Exploring a minibinder interface through mutation

The target is a HisA/hisF family protein from Planctomycetota.

Target sequence: MRVIAAIDILNGQVVRGLSGIRESYKPLISKVTKAIAPFKLIMEMREALGITDFYIADLDAILAGQKNERLYSSLVKEGIKIYLDAGSKNCADLQYLMSLNVFKVVAGLETIESIRELKFAAQMLGSRLVFSLDMKDGVPFTTREELVLKSPQSIMMEAINAGVDHLFILDLAKVGIGKGVSTDSLVAKARAQSEEIFIMAGGGIGSFQDVTSLKTSGANAVVVSSSLHDGTFDRETLKLISAL

Starting minibinder sequence: MTEEEYRRRARELLAEIRALRRGYREDRRKHGASEATRIFLRLMSRGYRRVVRLAKEYRRSLAQ

In silico complex, binder last:
Amino acid sequence: MRVIAAIDILNGQVVRGLSGIRESYKPLISKVTKAIAPFKLIMEMREALGITDFYIADLDAILAGQKNERLYSSLVKEGIKIYLDAGSKNCADLQYLMSLNVFKVVAGLETIESIRELKFAAQMLGSRLVFSLDMKDGVPFTTREELVLKSPQSIMMEAINAGVDHLFILDLAKVGIGKGVSTDSLVAKARAQSEEIFIMAGGGIGSFQDVTSLKTSGANAVVVSSSLHDGTFDRETLKLISAL
Amino acid sequence: MTEEEYRRRARELLAEIRALRRGYREDRRKHGASEATRIFLRLMSRGYRRVVRLAKEYRRSLAQ
Repeated sequence: MRVIAAIDILNGQVVRGLSGIRESYKPLISKVTKAIAPFKLIMEMREALGITDFYIADLDAILAGQKNERLYSSLVKEGIKIYLDAGSKNCADLQYLMSLNVFKVVAGLETIESIRELKFAAQMLGSRLVFSLDMKDGVPFTTREELVLKSPQSIMMEAINAGVDHLFILDLAKVGIGKGVSTDSLVAKARAQSEEIFIMAGGGIGSFQDVTSLKTSGANAVVVSSSLHDGTFDRETLKLISAL
Repeated sequence: MTEEEYRRRARELLAEIRALRRGYREDRRKHGASEATRIFLRLMSRGYRRVVRLAKEYRRSLAQ
């Protein structure tokens, strides 16, 4: 089981991940690092935990179009595998991100402008593309009228049929809470459709048991945040997860 | 609730949420990134909670 550390960046600094119920900003509290500068924080996490895979949601890019490209370049030079969400709307945006030598690029449910653009991206980028199926409490997290009425399973099937072979199943209502998973059923449905698809799962992963449940459901990777910082997933636990 | 009423109410809520993005860019220029983002995330969280509630109400009406 691959472990991917989730990092949100705002105003060039690491912030607590977005939550659907968050009404106030709170600083990151971590047992493994006191840094808030992203480069130093990521390097200290690698040293403490041995993690080299990082899912970066660049909120400066997503919200304001201001990519932290020097940060991406510096991390790539250090051998960090970046899964980058920079708010890409179309295939051309995703291709630009690939030109920055990040490990994978993320097409998000809310930000990719159409299924047609997702299909173009899958054809052009292959396994370097990840589709993020974002939900909030089991409802598709989108401002598109035509998508909000669809089940998450229907949207997942459209992405798979478009040629997506890396899928990220995320429930935002569970991010940063660490109270168990809500994505097991959808992960199992995705695995039932394809033995070859790479499945990442996130939201509410708070124990080794949650990881084993996702593994049994057919996930290949877990995307985690708070459990890396509160001592739940220490270096020894992460070694056990990697052996799953 | 009918499907037509659900679609109308959802359209209205989603339009309000999309407008928050336009307000964010103006607030970012006027007040800086940290304050604008704090306000935006709060408003987005409140606005989308209404969308989730509406979607669940509609699902329940289909089960009846």

All structures and outcomes here are computed rather than measured, so experiments might tell a different story.

What happens when the starting binder receives I17->L + R28->L + Y48->K?

Result: The mutations are predicted to weaken binding. In the first helix, L17 still rests on target T143, while L28 touches target A64 but cannot make arginine's hydrogen bond to target Q66. In the second helix, K48 stays against target F141 but loses tyrosine's hydrogen bonds to the backbone of target P140 and T142. These polar losses may explain the decline. The starting design remains the running best.

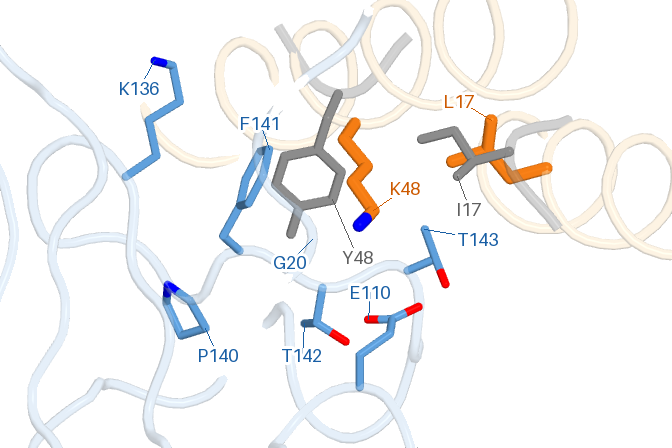
Y48->K and I17->L near target F141, T142 and T143, with old side chains gray, new ones orange and target residues blue. Each close-up shows one of several predicted models, with close polar atoms joined by dashes; the text goes by what most predictions agree on, which may be fewer bonds.

How does the starting design respond to R7->Y + R28->N?

Result: The modelled interface deteriorates. Y7 lies against target L149, as arginine did. The shorter N28 preserves the hydrogen bond to target Q66 but gives up packing with target A64, and binder Y48 loses contact with target K136 and P140.

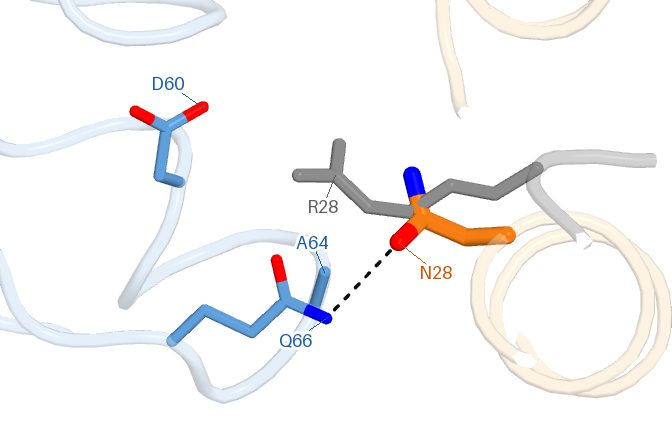
R28->N beside target D60, A64 and Q66.

What about R21->M + Y24->W + M44->K?

Result: This mutant is less likely to bind, by the model. K44 gains a salt bridge with target E110, and W24 keeps a ring against target L63. However, M21 only grazes target T143 and lacks arginine's hydrogen bond to the backbone of target I62. Binder R28, F40 and Y48 also lose contacts, and the new charge pair apparently cannot compensate.

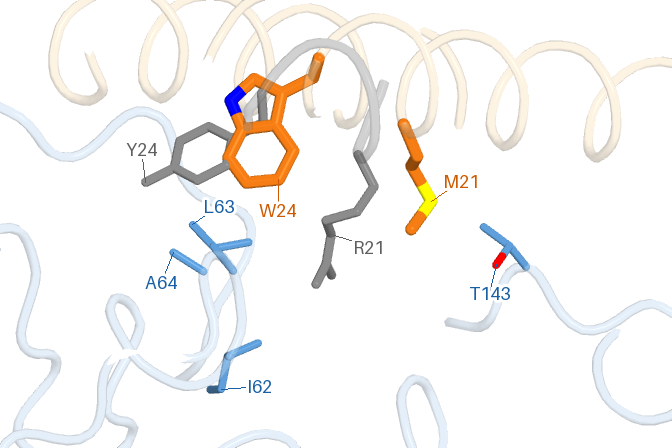
R21->M and Y24->W with target I62, L63, A64 and T143.

Where does Y6->K + Y24->W + S45->D lead?

Result: The mutant is far inferior by the score, with no reliable placement on the target. Y6 had rested on target L149 and Y24 on target L63, while S45 only brushed target I21 and K136. New charges beside hydrophobic residues may be costly, but there are no dependable new contacts to confirm this.

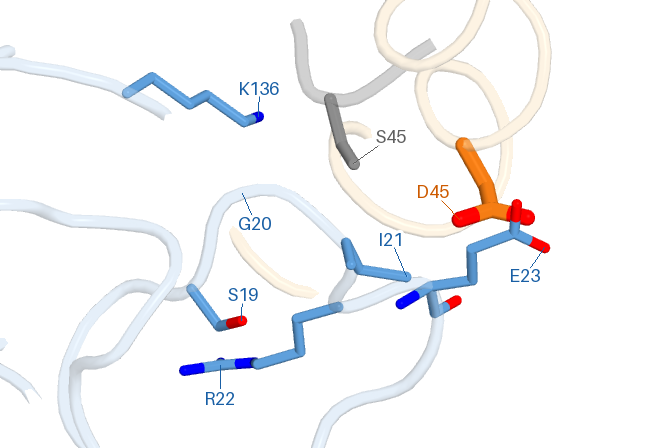
S45->D overlaid on the earlier design's pose, near target I21, E23 and K136.

What should we expect from R28->M + R42->F?

Result: Binding is predicted to weaken. M28 makes no lasting contact where arginine engaged target A64 and Q66, and F42 merely skims target E23. Binder R21 and Y48 also lose hydrogen bonds to the target backbone. Hydrophobic side chains presumably offer little unless they find a surface to cover.

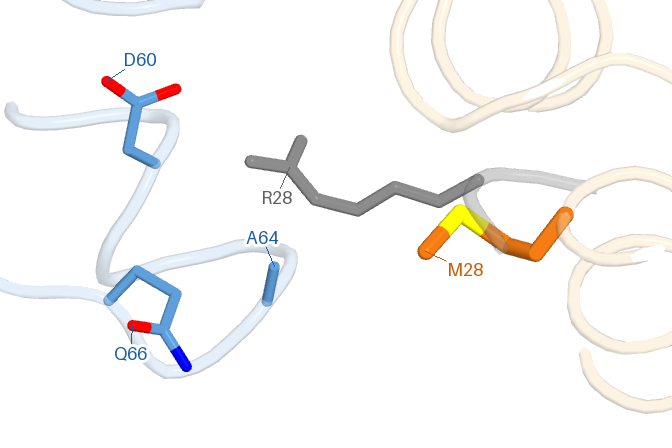
R28->M near target D60, A64 and Q66.

How does Y48->A + R59->S fare?

Result: The modelled interface deteriorates sharply, leaving no trustworthy pose. Alanine has neither the ring that met target K136 and F141 nor the hydroxyl for bonding to the target backbone. Since R59 only grazed target G138 and V139, position 48 is the likelier cause, though it is not tested alone.

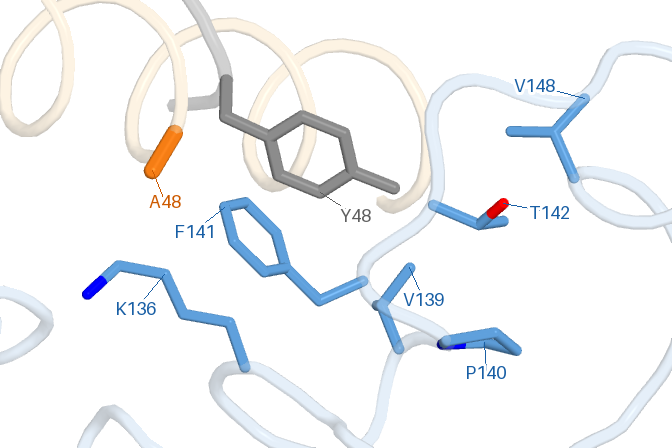
Y48->A among target K136, P140, F141 and T142.

And what of R28->H + Y48->L?

Result: By the model, this mutant is much less likely to bind, and its position is uncertain. Leucine is hydrophobic but lacks the flat ring that lay against target F141, while histidine has less reach than arginine toward target A64 and Q66. Either mutation could be responsible.

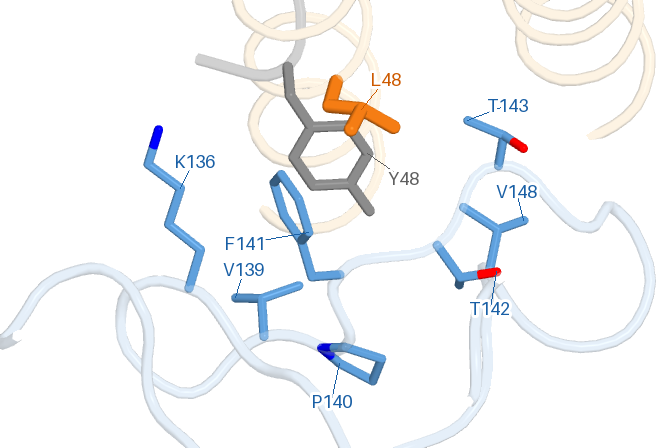
Y48->L with target K136, F141 and T142.

What does R28->Y + K56->H do?

Result: The pair is predicted to strengthen binding. Y28 lies against both target A64 and Q66. H56 replaces a salt bridge to target D137 with hydrogen bonds to that residue's side chain and backbone. Elsewhere, binder R21 trades its hydrogen bond to target I62 for a salt bridge with target E110. Both rings may fit these target surfaces better than long, flexible chains, although their contributions cannot be separated. This mutant becomes the running best, and both mutations carry forward.

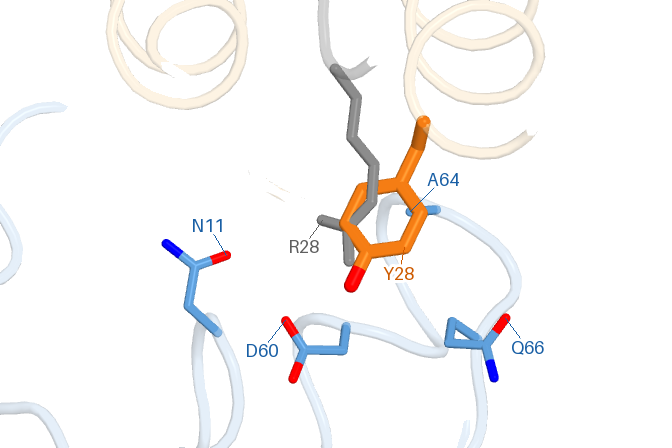
R28->Y beside target N11, D60, A64 and Q66.

On this background, what comes of Y6->M + Y48->F + V51->I?

Result: The mutant is far inferior by the score. M6 still meets target L149, F48 nestles among target K136, V139, F141 and V148, and I51 hardly reaches target V148. Binder R7, L14 and R18 lose some packing, but the contacts do not readily explain so large a decline.

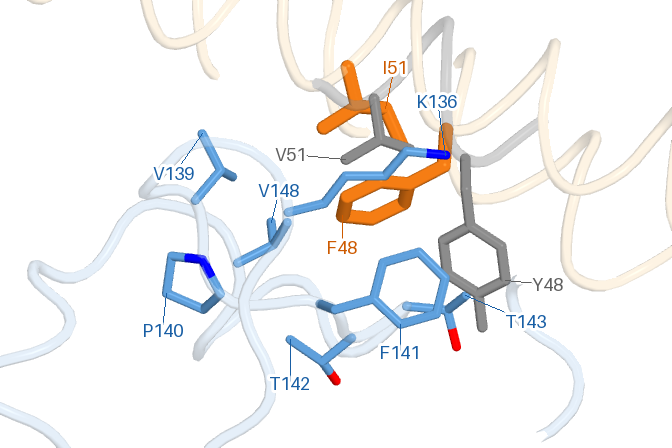
Y48->F and V51->I near target V139, F141 and V148.

How does the running best take Y6->W + L14->N + V51->T?

Result: Predicted binding weakens greatly, and no dependable complex emerges. L14 had been tucked against target T143, E145 and V148, with V51 also near target V148. Making both polar may spoil a hydrophobic patch, though the larger ring at position 6 could contribute too.

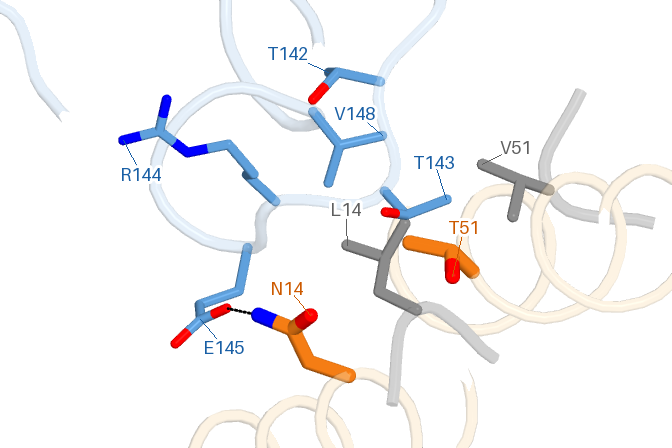
L14->N and V51->T with target T143, E145 and V148.

What is the effect of R25->K + Y48->H?

Result: The modelled interface deteriorates markedly. R25 had contacted target L63 and A64 and donated a hydrogen bond to the backbone of target I62. K25 holds none of these, despite having the same charge. H48 keeps the contact with target F141, so suspicion falls more on the loss of arginine's broad, hydrogen-bonding tip.

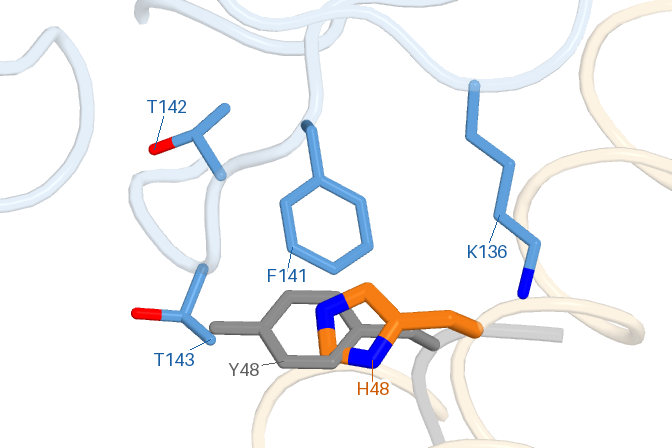
Y48->H beside target K136, F141 and T143.

What follows from A10->Y + R21->Y + L41->K?

Result: Binding becomes far less likely, by the model, which cannot place the mutant reliably. Y21 cannot keep the salt bridge to target E110, K41 brings positive charge where leucine touched target R22, and Y10 adds bulk near target V148. Any of these might hurt.

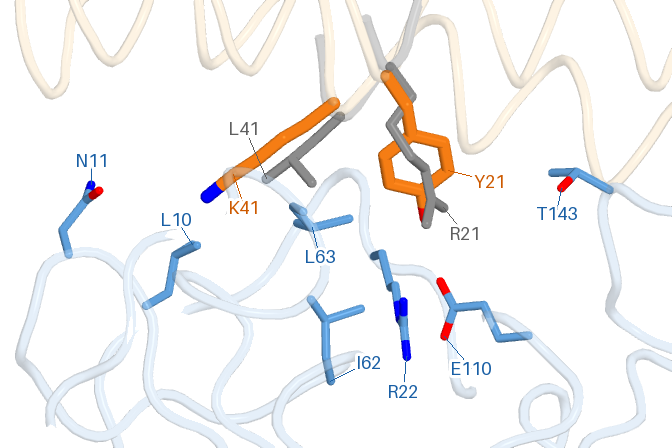
L41->K and R21->Y overlaid on the earlier design's pose, near target R22, L63 and E110.

How about R21->N + L41->D + V52->L?

Result: These mutations are predicted to weaken binding severely, leaving the pose unresolved. Position 21 again loses its charge, and L52 enlarges a side chain seated against target K136 and V139. Aspartate might seem a partner for target R22, but target E23 is adjacent, and leucine's nonpolar surface may matter more.

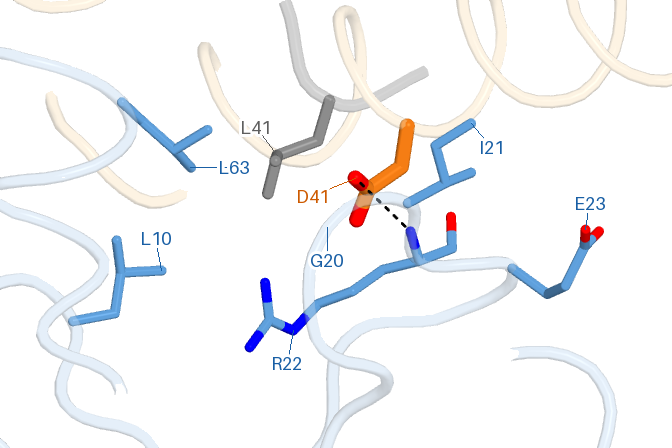
L41->D among target R22, E23 and L63.

What happens with A33->P + A55->I?

Result: The mutant is essentially level by the score. In the binder's loop, P33 keeps the contact with target N11. I55 extends from target V139 to V148 and L149, but binder T37, S45 and V52 lose contacts, perhaps cancelling the gain. The running best stays unchanged.

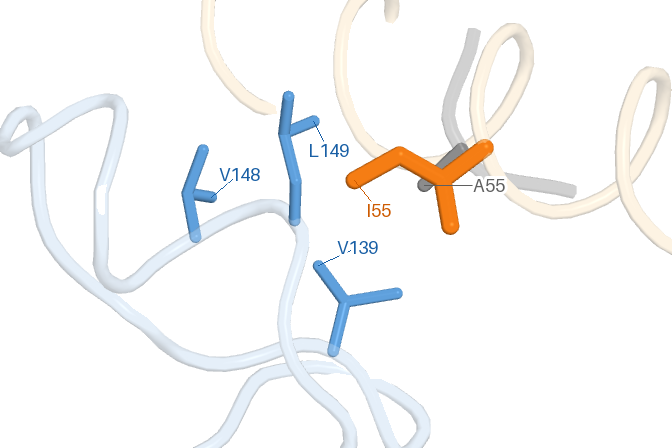
A55->I with target V139, V148 and L149.

Where does Y6->K + L14->I + V52->T take the design?

Result: It is much less likely to bind, by the model, and has no convincing pose. Isoleucine branches closer to the backbone than leucine and may fit poorly against target T143, E145 and V148. K6 and T52 also add polarity where the binder had covered target L149 and V139, so the cause remains open.

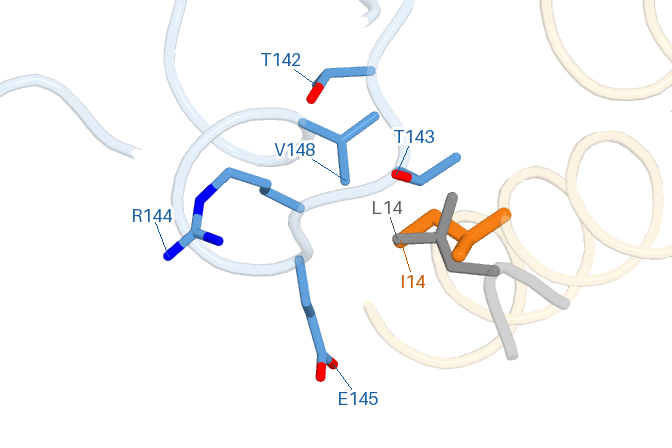
L14->I near target T143, E145 and V148.

What do we get from R11->I + Y24->M + V52->Q?

Result: Predicted binding weakens steeply, with no credible arrangement of the complex. The mutations remove the charge that paired with target E145, the ring against target L63 and A64, and the compact hydrophobic group beside target K136 and V139. These losses plausibly add up.

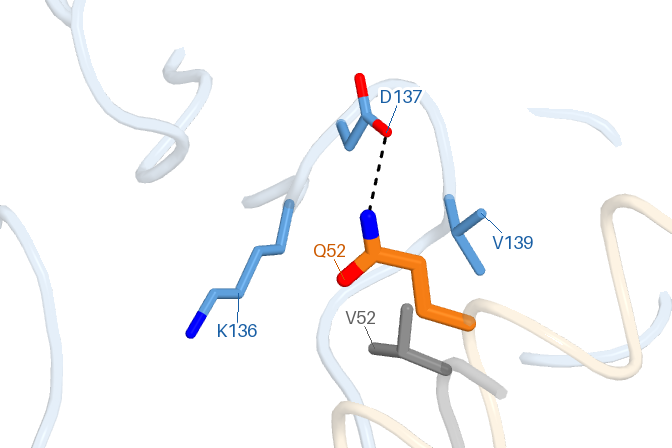
V52->Q beside target K136, D137 and V139.

How does A33->P + M44->I + Y48->H compare with the running best?

Result: The modelled interface improves. The mutated positions explain little: P33 still meets target N11, H48 still meets target F141, and I44, like methionine, has no persistent target partner. Binder R21 gains packing with target T143, and binder L41 with target L63, while binder T37 and S45 lose some. A stiffer loop or altered packing between the helices might be involved. Y48->H also appeared with R25->K, which adds to the suspicion that lysine caused that decline. All three mutations carry forward into the new running best.

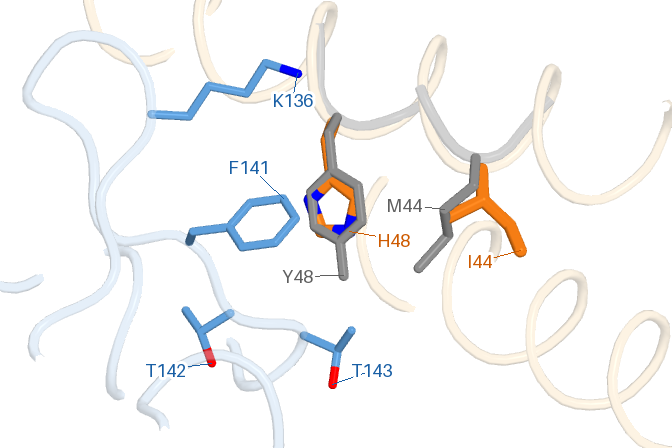
Y48->H and M44->I with target K136, F141 and T143.

From there, what does R21->Y + Y28->R bring?

Result: The mutant is inferior by the score. R28 gains hydrogen bonds to target N11 and Q66 and a salt bridge with target D60. Y21 rests on target L63 and T143 but forfeits the salt bridge to target E110, and binder L41 loses touch with target L63. Those losses may outweigh the gains, and neither mutation is kept.

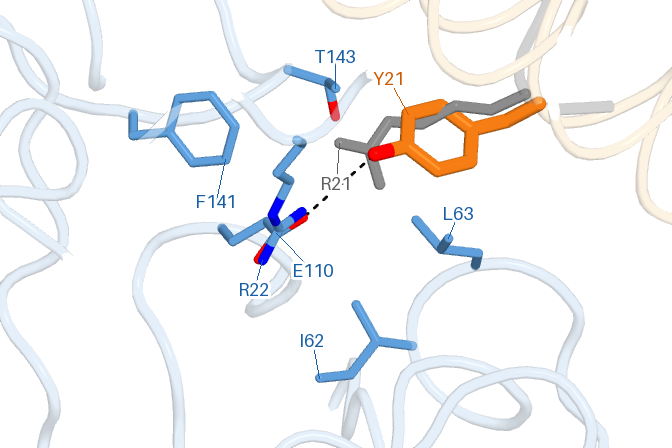
R21->Y among target R22, L63, E110 and T143.

The best design overall carries R28->Y + A33->P + M44->I + Y48->H + K56->H. It is far superior to the start by the score, and its interface is predicted with confidence.

Final sequence: MTEEEYRRRARELLAEIRALRRGYREDYRKHGPSEATRIFLRLISRGHRRVVRLAHEYRRSLAQ

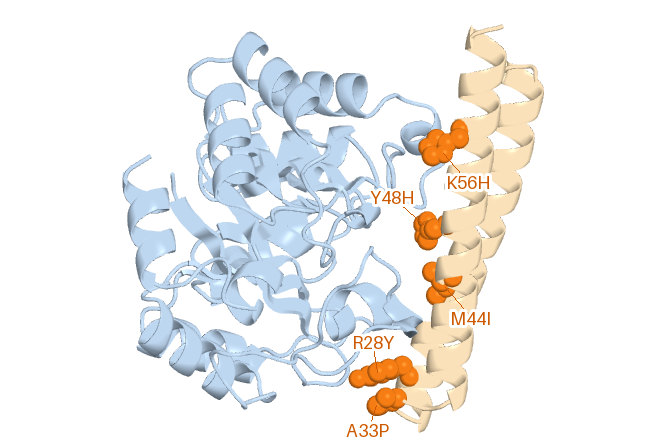
The final complex, with the target pale blue, the binder pale orange and side chains that differ from the start as orange spheres.

So what does this target want from a binder? Because the mutations come in groups, preferences at single positions are inferences. Along the first helix, the predictions favor Y6 against target L149 and L14 against target T143, E145 and V148. They favor arginines for polar partners, with R11 pairing with target E145, R21 with target E110, and R18 bonding to the backbone of target T143. The aromatic Y24 and Y28, together with R25, cover target L63, A64 and Q66.

Along the second helix, the predictions favor hydrophobic L41 against target R22 and L63, compact V52 against target V139, and a ring with a polar group, histidine or tyrosine, at position 48 against target F141. Binder S45 and R49 provide polar partners for target E23, and binder H56 bonds to the backbone of target D137. Binder P33 and I44 belong to the favored combination, with no separately established benefit.

The predictions disfavor combinations that remove the charge at binder position 21, put a charge at 41, make 14 or 52 polar, replace Y6 or R25, or strip the ring from 48. They also caution against judging a side chain by its own new contacts, since gains there can come with losses elsewhere.